User: What surface does this minibinder cover on its target, a class 3 adenylate cyclase from Peptostreptococcaceae?

Target: MNMQKYDKDKPRLVNSIVCAIDTLGFSQMISNSCESGYGDKLLREINYLINKNKQCIIPNKYSQGKIKIFTDNMVVAYPIKGDGEEELDEILQNVSEYQFNLALEGLFVRGGVSVGDFYINEDHK

Starting binder: SILDKLKDGTIFIYPKLEGDNEKSILYRFENGILKAVYSSIRKTSKKPSEFEKADKVYDEMLKKYYPNYEIQ

Predicted starting complex, target first:
Amino acid sequence: MNMQKYDKDKPRLVNSIVCAIDTLGFSQMISNSCESGYGDKLLREINYLINKNKQCIIPNKYSQGKIKIFTDNMVVAYPIKGDGEEELDEILQNVSEYQFNLALEGLFVRGGVSVGDFYINEDHK
Amino acid sequence: SILDKLKDGTIFIYPKLEGDNEKSILYRFENGILKAVYSSIRKTSKKPSEFEKADKVYDEMLKKYYPNYEIQ
């Protein structure tokens, strides 16, 4: 019986693999564009590209993984069952696909992975 | 375990073409020293030209934002 999950009704810290992802150089690109008066347009273009390509990083609906998405970053987390190899493999595959798709659009994303007690609650409607 | 080695590093994920497969590699560093390498391999439907384009973007961005970055 596997009880490792992010429970919305009974929040508690869960031992997790957590991946944080951001778009490298985002703040500098926006700052430079604002000096030329095009900052809002660039922001909307980047937001469009992220939304267009984010599907591959969203955890499978049958998994216990959860995601939160912000303007220039996102956090993906999986409760660990056993030694965590399956969760790490899924993160690596999905993040690599996301990085690749954004690279084809001219955006570089980077990420870090850590293990520890964590809680995440998706607030998606 | 592998999980104990993930706690302290900056990790870069970089997809590479290897034959009919793509290989994603995760590097874990502690104090600038490479301590672990993890990989995931799967069959790819991407074209070599797409990998060449992605590699160019990665190289340009790494040079721009991590000029002292080195992977061995």
């Amino acid at each position: 019986m596997n009880m490792q999950k992010y429970d919305k009704d009974k929040p508690r810290l869960v031992n997790s693999i957590v991946c944080a992802i951001d778009t490298l150089g985002f703040s500098q690109m926006i700052s430079n564009s604002c000096e030329s008066g095009y900052g809002d347009k660039l922001l909307r273009e980047i937001n469009y590209l992220i939304n267009k390509n984010k599907q591959c990083i969203i955890p499978n609906k049958y998994s216990q993984g959860k995601i939160k998405i912000f303007t220039d970053n996102m956090v993906v987390a999986y409760p660990i069952k056993g030694d965590g190899e399956e969760e790490l493999d899924e993160i690596l595959q999905n993040v690599s696909e996301y990085q690749f798709n954004l690279a084809l659009e001219g955006l570089f994303v980077r990420g870090g992975v850590s293990v520890g007690d964590f809680y995440i609650n998706e607030d998606h409607k | 375990s592998i999980l104990d080695k993930l706690k302290d590093g900056t990790i870069f994920i970089y997809p590479k073409l290897e034959g009919d497969n793509e290989k994603s590699i995760l590097y874990r560093f502690e104090n600038g020293i490479l301590k672990a390498v993890y990989s995931s391999i799967r069959k790819t439907s991407k074209k070599p030209s797409e990998f060449e384009k992605a590699d160019k973007v990665y190289d340009e961005m790494l040079k721009k934002y991590y000029p002292n970055y080195e992977i061995q």

Expert: It covers a target helix running from E85 to L104, acidic in places and hydrophobic in others, plus the neighboring loop at F108 and the strand around G111. Binder strands lie along the helix's first part, and the binder's second helix covers target F100 through F108. All structures and binding effects here are predictions from computer-built interfaces, not measurements.

User: The first candidate makes the binder edits E50→P, M61→W and Y66→N. How does it fare?

Expert: It is computed to be unfavorable, and its placement on the target is uncertain. Originally E50 rests against target F100 and L104, M61 against target F108, and Y66 hydrogen-bonds to target R110. Proline may strain the second helix, but the edits cannot be judged separately.

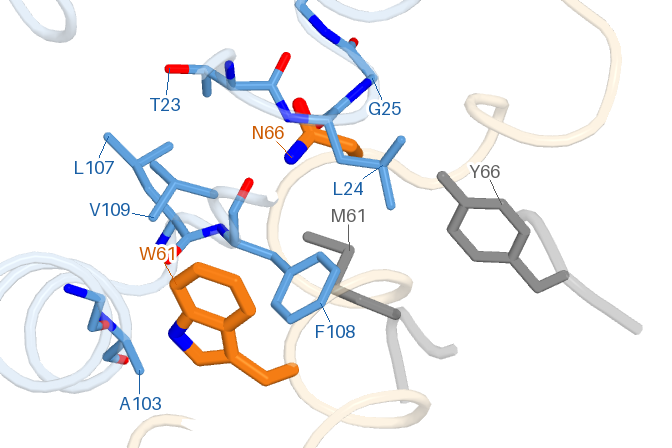
Y66→N and M61→W, overlaid on the earlier pose near target L24 and F108, with old side chains gray, new ones orange and target residues blue. Here and below, any dashes link polar atoms that lie close in one sampled model; only those that persist from model to model count as bonds in the text.

User: What about Y38→R, in the third strand?

Expert: That edit is computed to be strongly favorable. Tyrosine only leans on target L88. Arginine keeps that contact and adds salt bridges to target E85 and D89, so its long stem and positive tip seem to suit a leucine bordered by acids. Binder I2 also reaches target L88. This candidate becomes the working design.

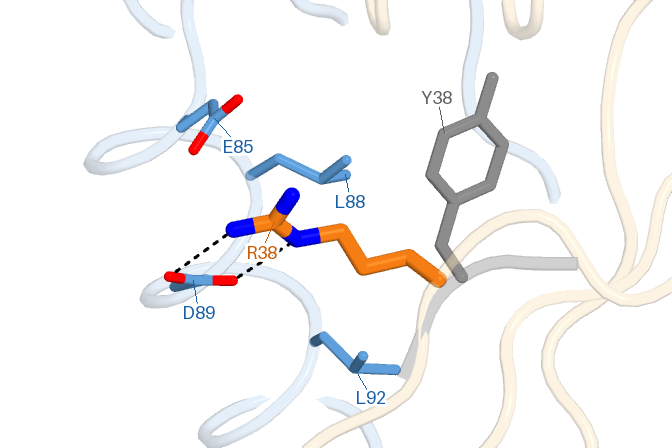
Y38→R beside target E85, L88 and D89.

User: And F12→L, F51→Y and V57→I together?

Expert: The set is computed to be unfavorable. F12, in the first strand, fills a hydrophobic patch including target I91, L92, V95 and V113, whereas leucine meets only target F108. In the second helix, Y51 still touches target F100, and I57 keeps target A103 but loses F108. Vacating the patch may matter, though no edit is isolated.

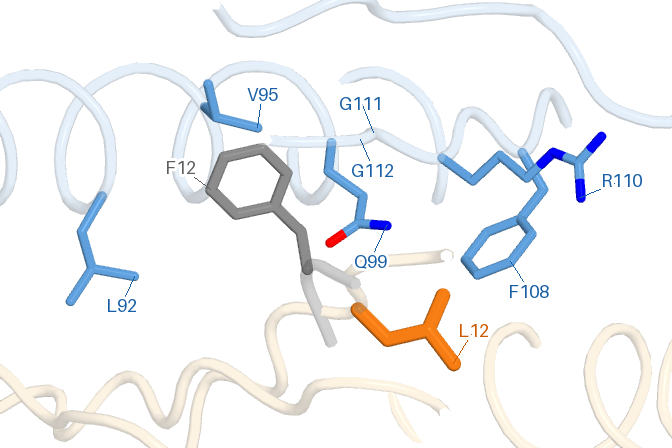
F12→L near target L92, V95 and F108.

User: How does I11→T, in the first strand, do?

Expert: It is computed to be strongly unfavorable. Both side chains merely graze target G111, so the local contacts don't explain it. Binder I2, L3 and L6 lose their hydrophobic contacts with the target, suggesting that isoleucine helps position the first helix.

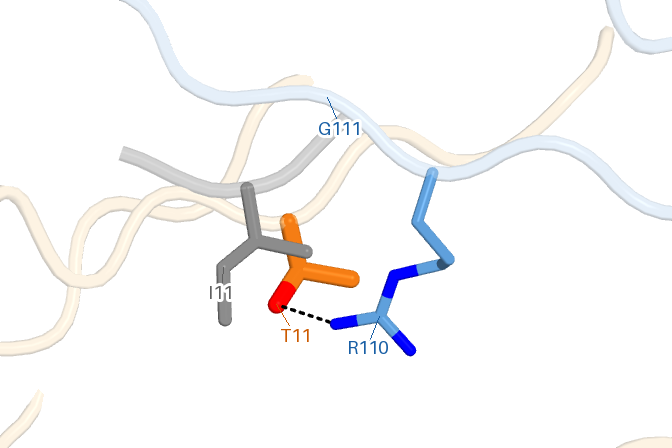
I11→T beside target R110 and G111.

User: What happens with E50→F, A54→G and Y58→W in the second helix?

Expert: Together they are computed to be unfavorable. F50 touches the same target residues as glutamate, F100 and L104, while glycine nearly loses alanine's contact with F100. W58 stays against target Q99 but gives up tyrosine's hydrogen bond to its backbone and the contact with target A103. Those losses, or glycine's flexibility, could be responsible.

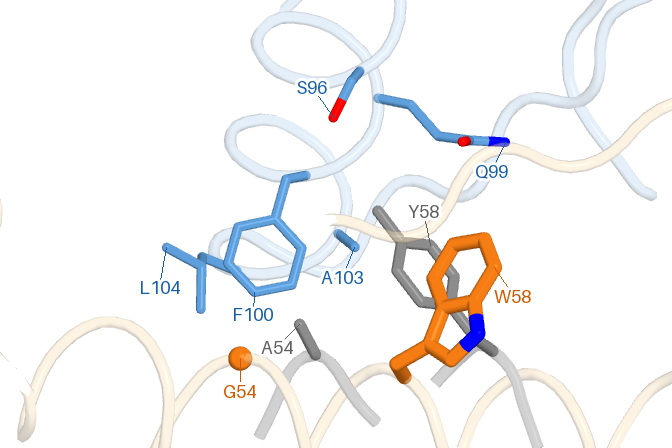
Y58→W and A54→G near target Q99, F100 and A103.

User: And K53→Q, in the same helix?

Expert: This one is computed to be roughly neutral. Glutamine still lies against target L104 but lacks lysine's hydrogen bond to that residue's backbone, so the bond appears dispensable. The working design keeps K53.

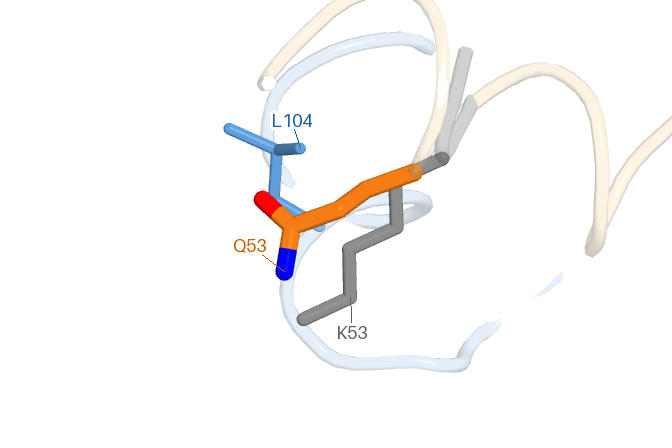
K53→Q beside target L104.

User: What does E22→Y do in the second strand?

Expert: The edit is computed to be unfavorable. Glutamate sits near the like charge of target E97, and tyrosine replaces that pairing with hydrogen bonds to the backbone of target S96 and E97. That looks helpful locally, but binder F12 loses target I91 and binder L26 trades target L88 for L92, so a shifted fit may outweigh it.

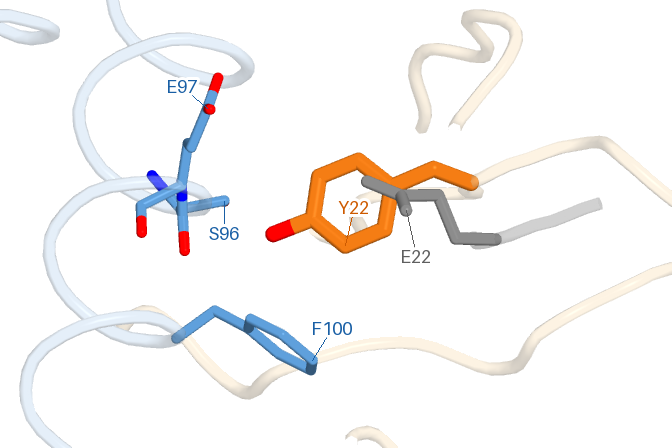
E22→Y near target S96, E97 and F100.

User: How about K46→I, in the loop before the second helix?

Expert: It is computed to be unfavorable. Lysine both touches target F100 and forms a salt bridge with target E97. Isoleucine retains only the F100 contact, which suggests that the charge matters here.

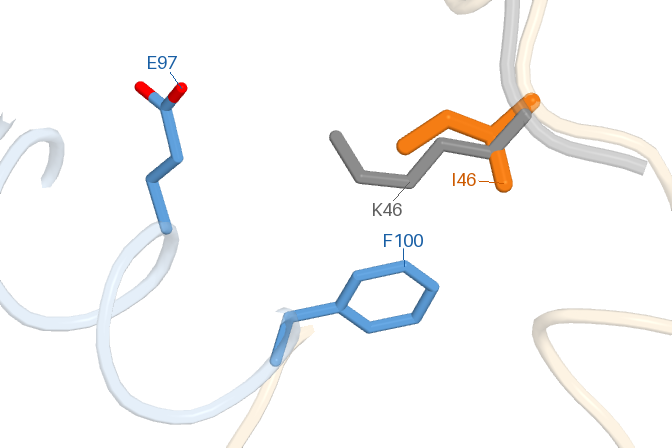
K46→I beside target E97 and F100.

User: What comes of I2→K, R38→K and M61→L?

Expert: The combination is computed to be unfavorable. K2, in the first helix, exchanges isoleucine's contact with target L88 for a salt bridge to target E85. K38 preserves arginine's salt bridges, and L61 keeps target F108 but loses target L24. Extra charge may not repay the lost hydrophobic contact, although the edits remain entangled.

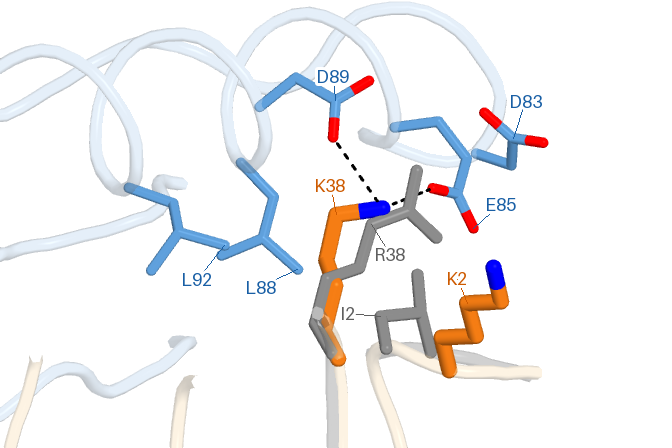
R38→K and I2→K near target E85, L88 and D89.

User: And M61→Y alone?

Expert: It is computed to make essentially no difference. Tyrosine meets target L24 and F108 just as methionine does, so this second-helix position seems to accept either. M61 stays.

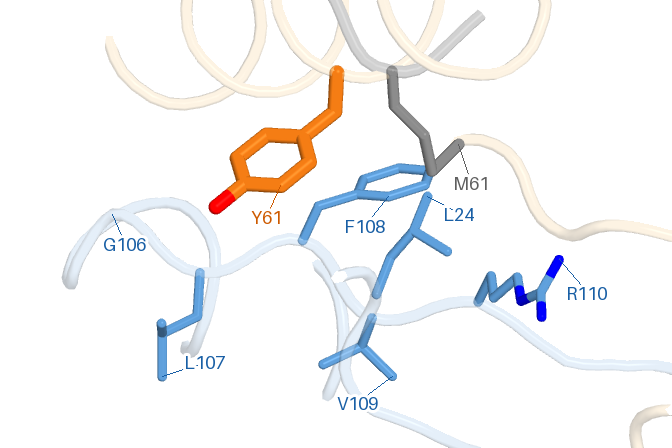
M61→Y near target L24 and F108.

User: How does a candidate with S39→P, A54→M and Y65→S fare?

Expert: It is computed to be strongly unfavorable, with no reliable placement from which to read new contacts. In the working design, S39 skims target L92, A54 sits against target F100 and Y65 against target L24. Proline could disrupt the third strand, methionine could crowd F100, and serine removes an aromatic surface.

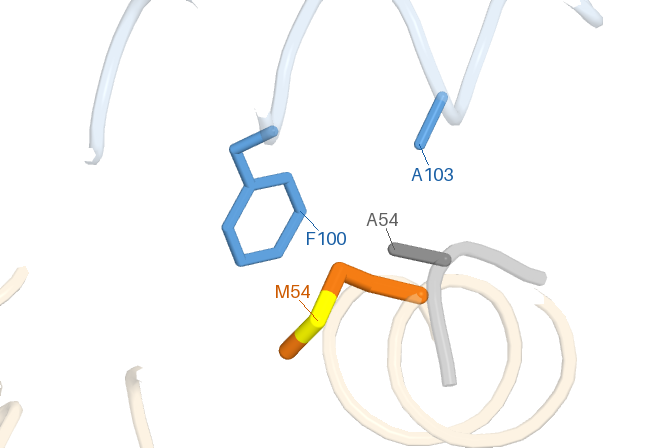
A54→M near target F100 and A103.

User: What about Y14→D, L26→E and Y65→P?

Expert: These are computed to be strongly unfavorable, and the binding arrangement is again uncertain. Beforehand, Y14 only brushes target Q99, L26 in the second strand contacts target L88, and Y65 contacts target L24. Adding acids near an acidic helix may hurt, as may a helical proline.

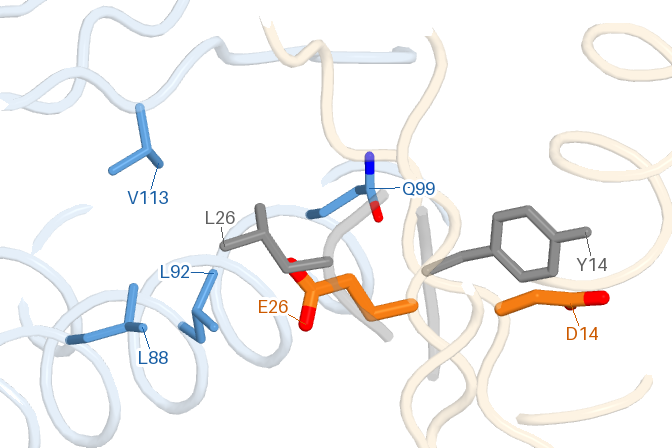
L26→E and Y14→D near target L88, L92 and Q99.

User: And I2→K with F51→I and Y58→Q?

Expert: This candidate is computed to be strongly unfavorable, and its docking is too doubtful to describe. The edits replace I2 at target L88, F51 at target F100, and Y58 at target Q99 and A103. Weakening several hydrophobic contacts at once is a plausible cause.

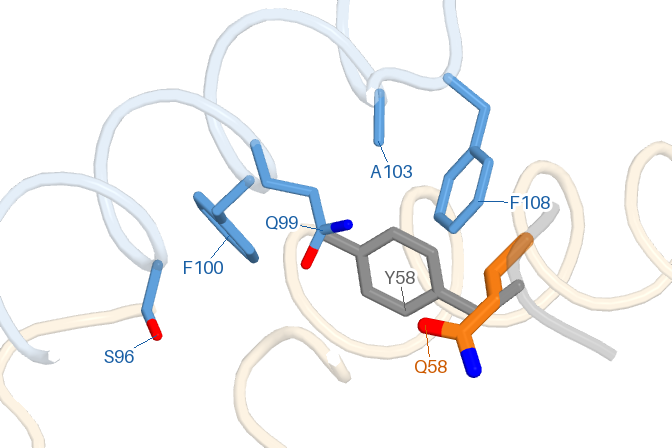
Y58→Q near target Q99, F100 and A103.

User: What do I13→A, Y14→I and P15→K do in the first strand?

Expert: They are computed to be favorable. I13 hardly reaches target Q99, whereas the smaller alanine nestles against target V95 and S96. Position 14 stays marginal. K15 keeps proline's contacts with target S96 and F100, adding hydrogen bonds to target Q93 and S96 and a salt bridge to target E97. Binder D8 and I11 also form backbone hydrogen bonds with target V113 and G111, pairing the strands, while binder F12 leaves target C19 and I91. Charge matching and strand pairing may both help, but the credit belongs to the set. All three edits enter the working design.

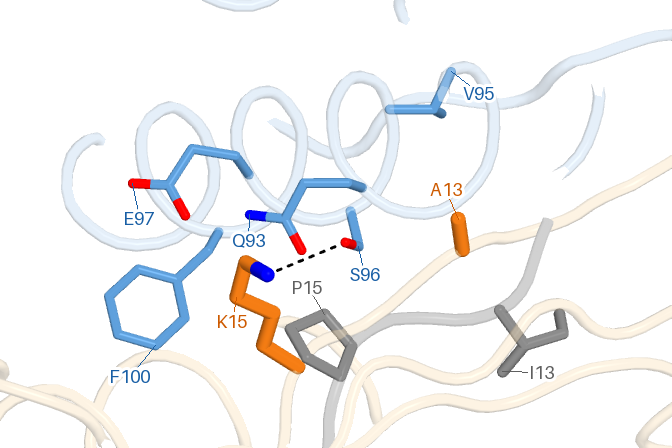
P15→K and I13→A beside target Q93, V95, S96 and E97.

User: How does T10→S do in that strand?

Expert: It is computed to be unfavorable. Threonine rests against target R110. Serine loses that contact and gains a backbone hydrogen bond to target G111, while binder D8 loses its bond to target V113. Threonine's branched side chain may hold the strand in better alignment.

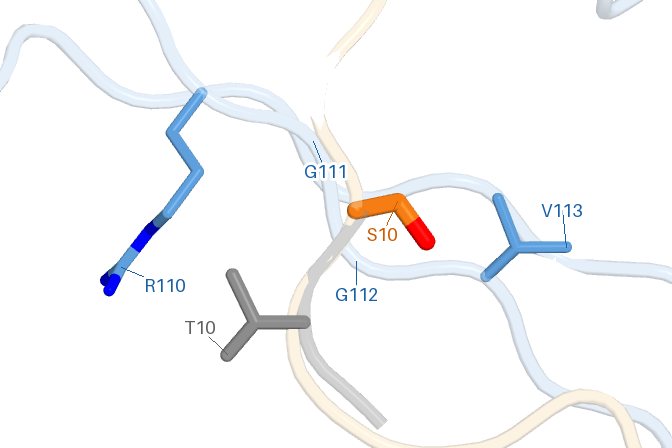
T10→S near target R110, G111 and V113.

User: And V57→P?

Expert: That edit is computed to be strongly unfavorable. Valine fits against target A103 and G106, whereas proline meets target F108 instead. Proline cannot donate a helical backbone hydrogen bond and probably distorts the second helix. The more distant bond between binder D8 and target V113 disappears too.

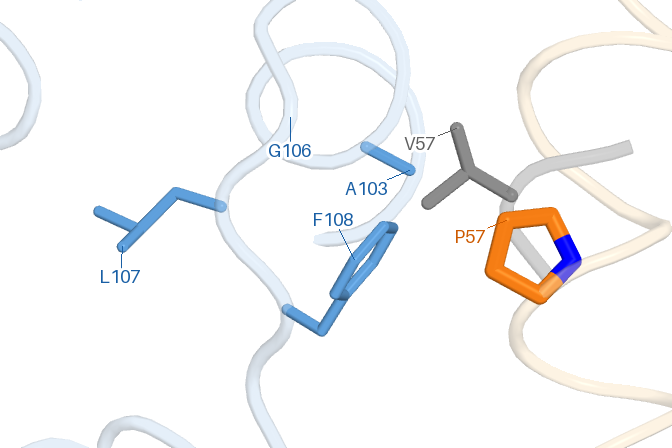
V57→P near target A103, G106 and F108.

User: Which design comes out best overall?

Expert: The one carrying Y38→R, I13→A, Y14→I and P15→K. Its interface is modelled with confidence, and its predicted binding is much better than the starting binder's.

Final binder: SILDKLKDGTIFAIKKLEGDNEKSILYRFENGILKAVRSSIRKTSKKPSEFEKADKVYDEMLKKYYPNYEIQ

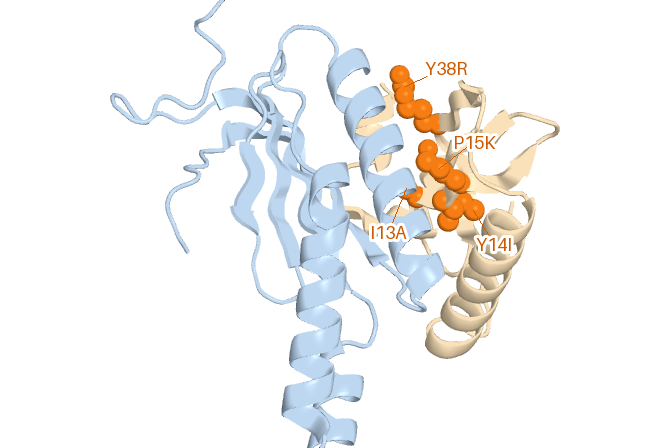
The whole final complex, with the target pale blue, the binder pale orange and side chains that differ from the start as orange spheres.

User: So what does this target want from a binder?

Expert: The predictions favor long, positive side chains facing the acidic helix: binder R38 at target E85 and D89, and binder K46 at target E97. K15 also reaches E97, though its benefit is seen only together with A13 and I14. They favor branched T10 and I11 in a strand paired with target G111 and V113, and keeping hydrophobic cover from binder I2 on target L88 and from binder F51, A54, V57 and Y58 across target Q99 to F108. Binder position 53 tolerates glutamine, and position 61 tyrosine.

They disfavor proline in the second helix, threonine at binder position 11, and removing the charge at position 46. New polar contacts deserve caution when they come with a shifted hydrophobic fit, as with E22→Y.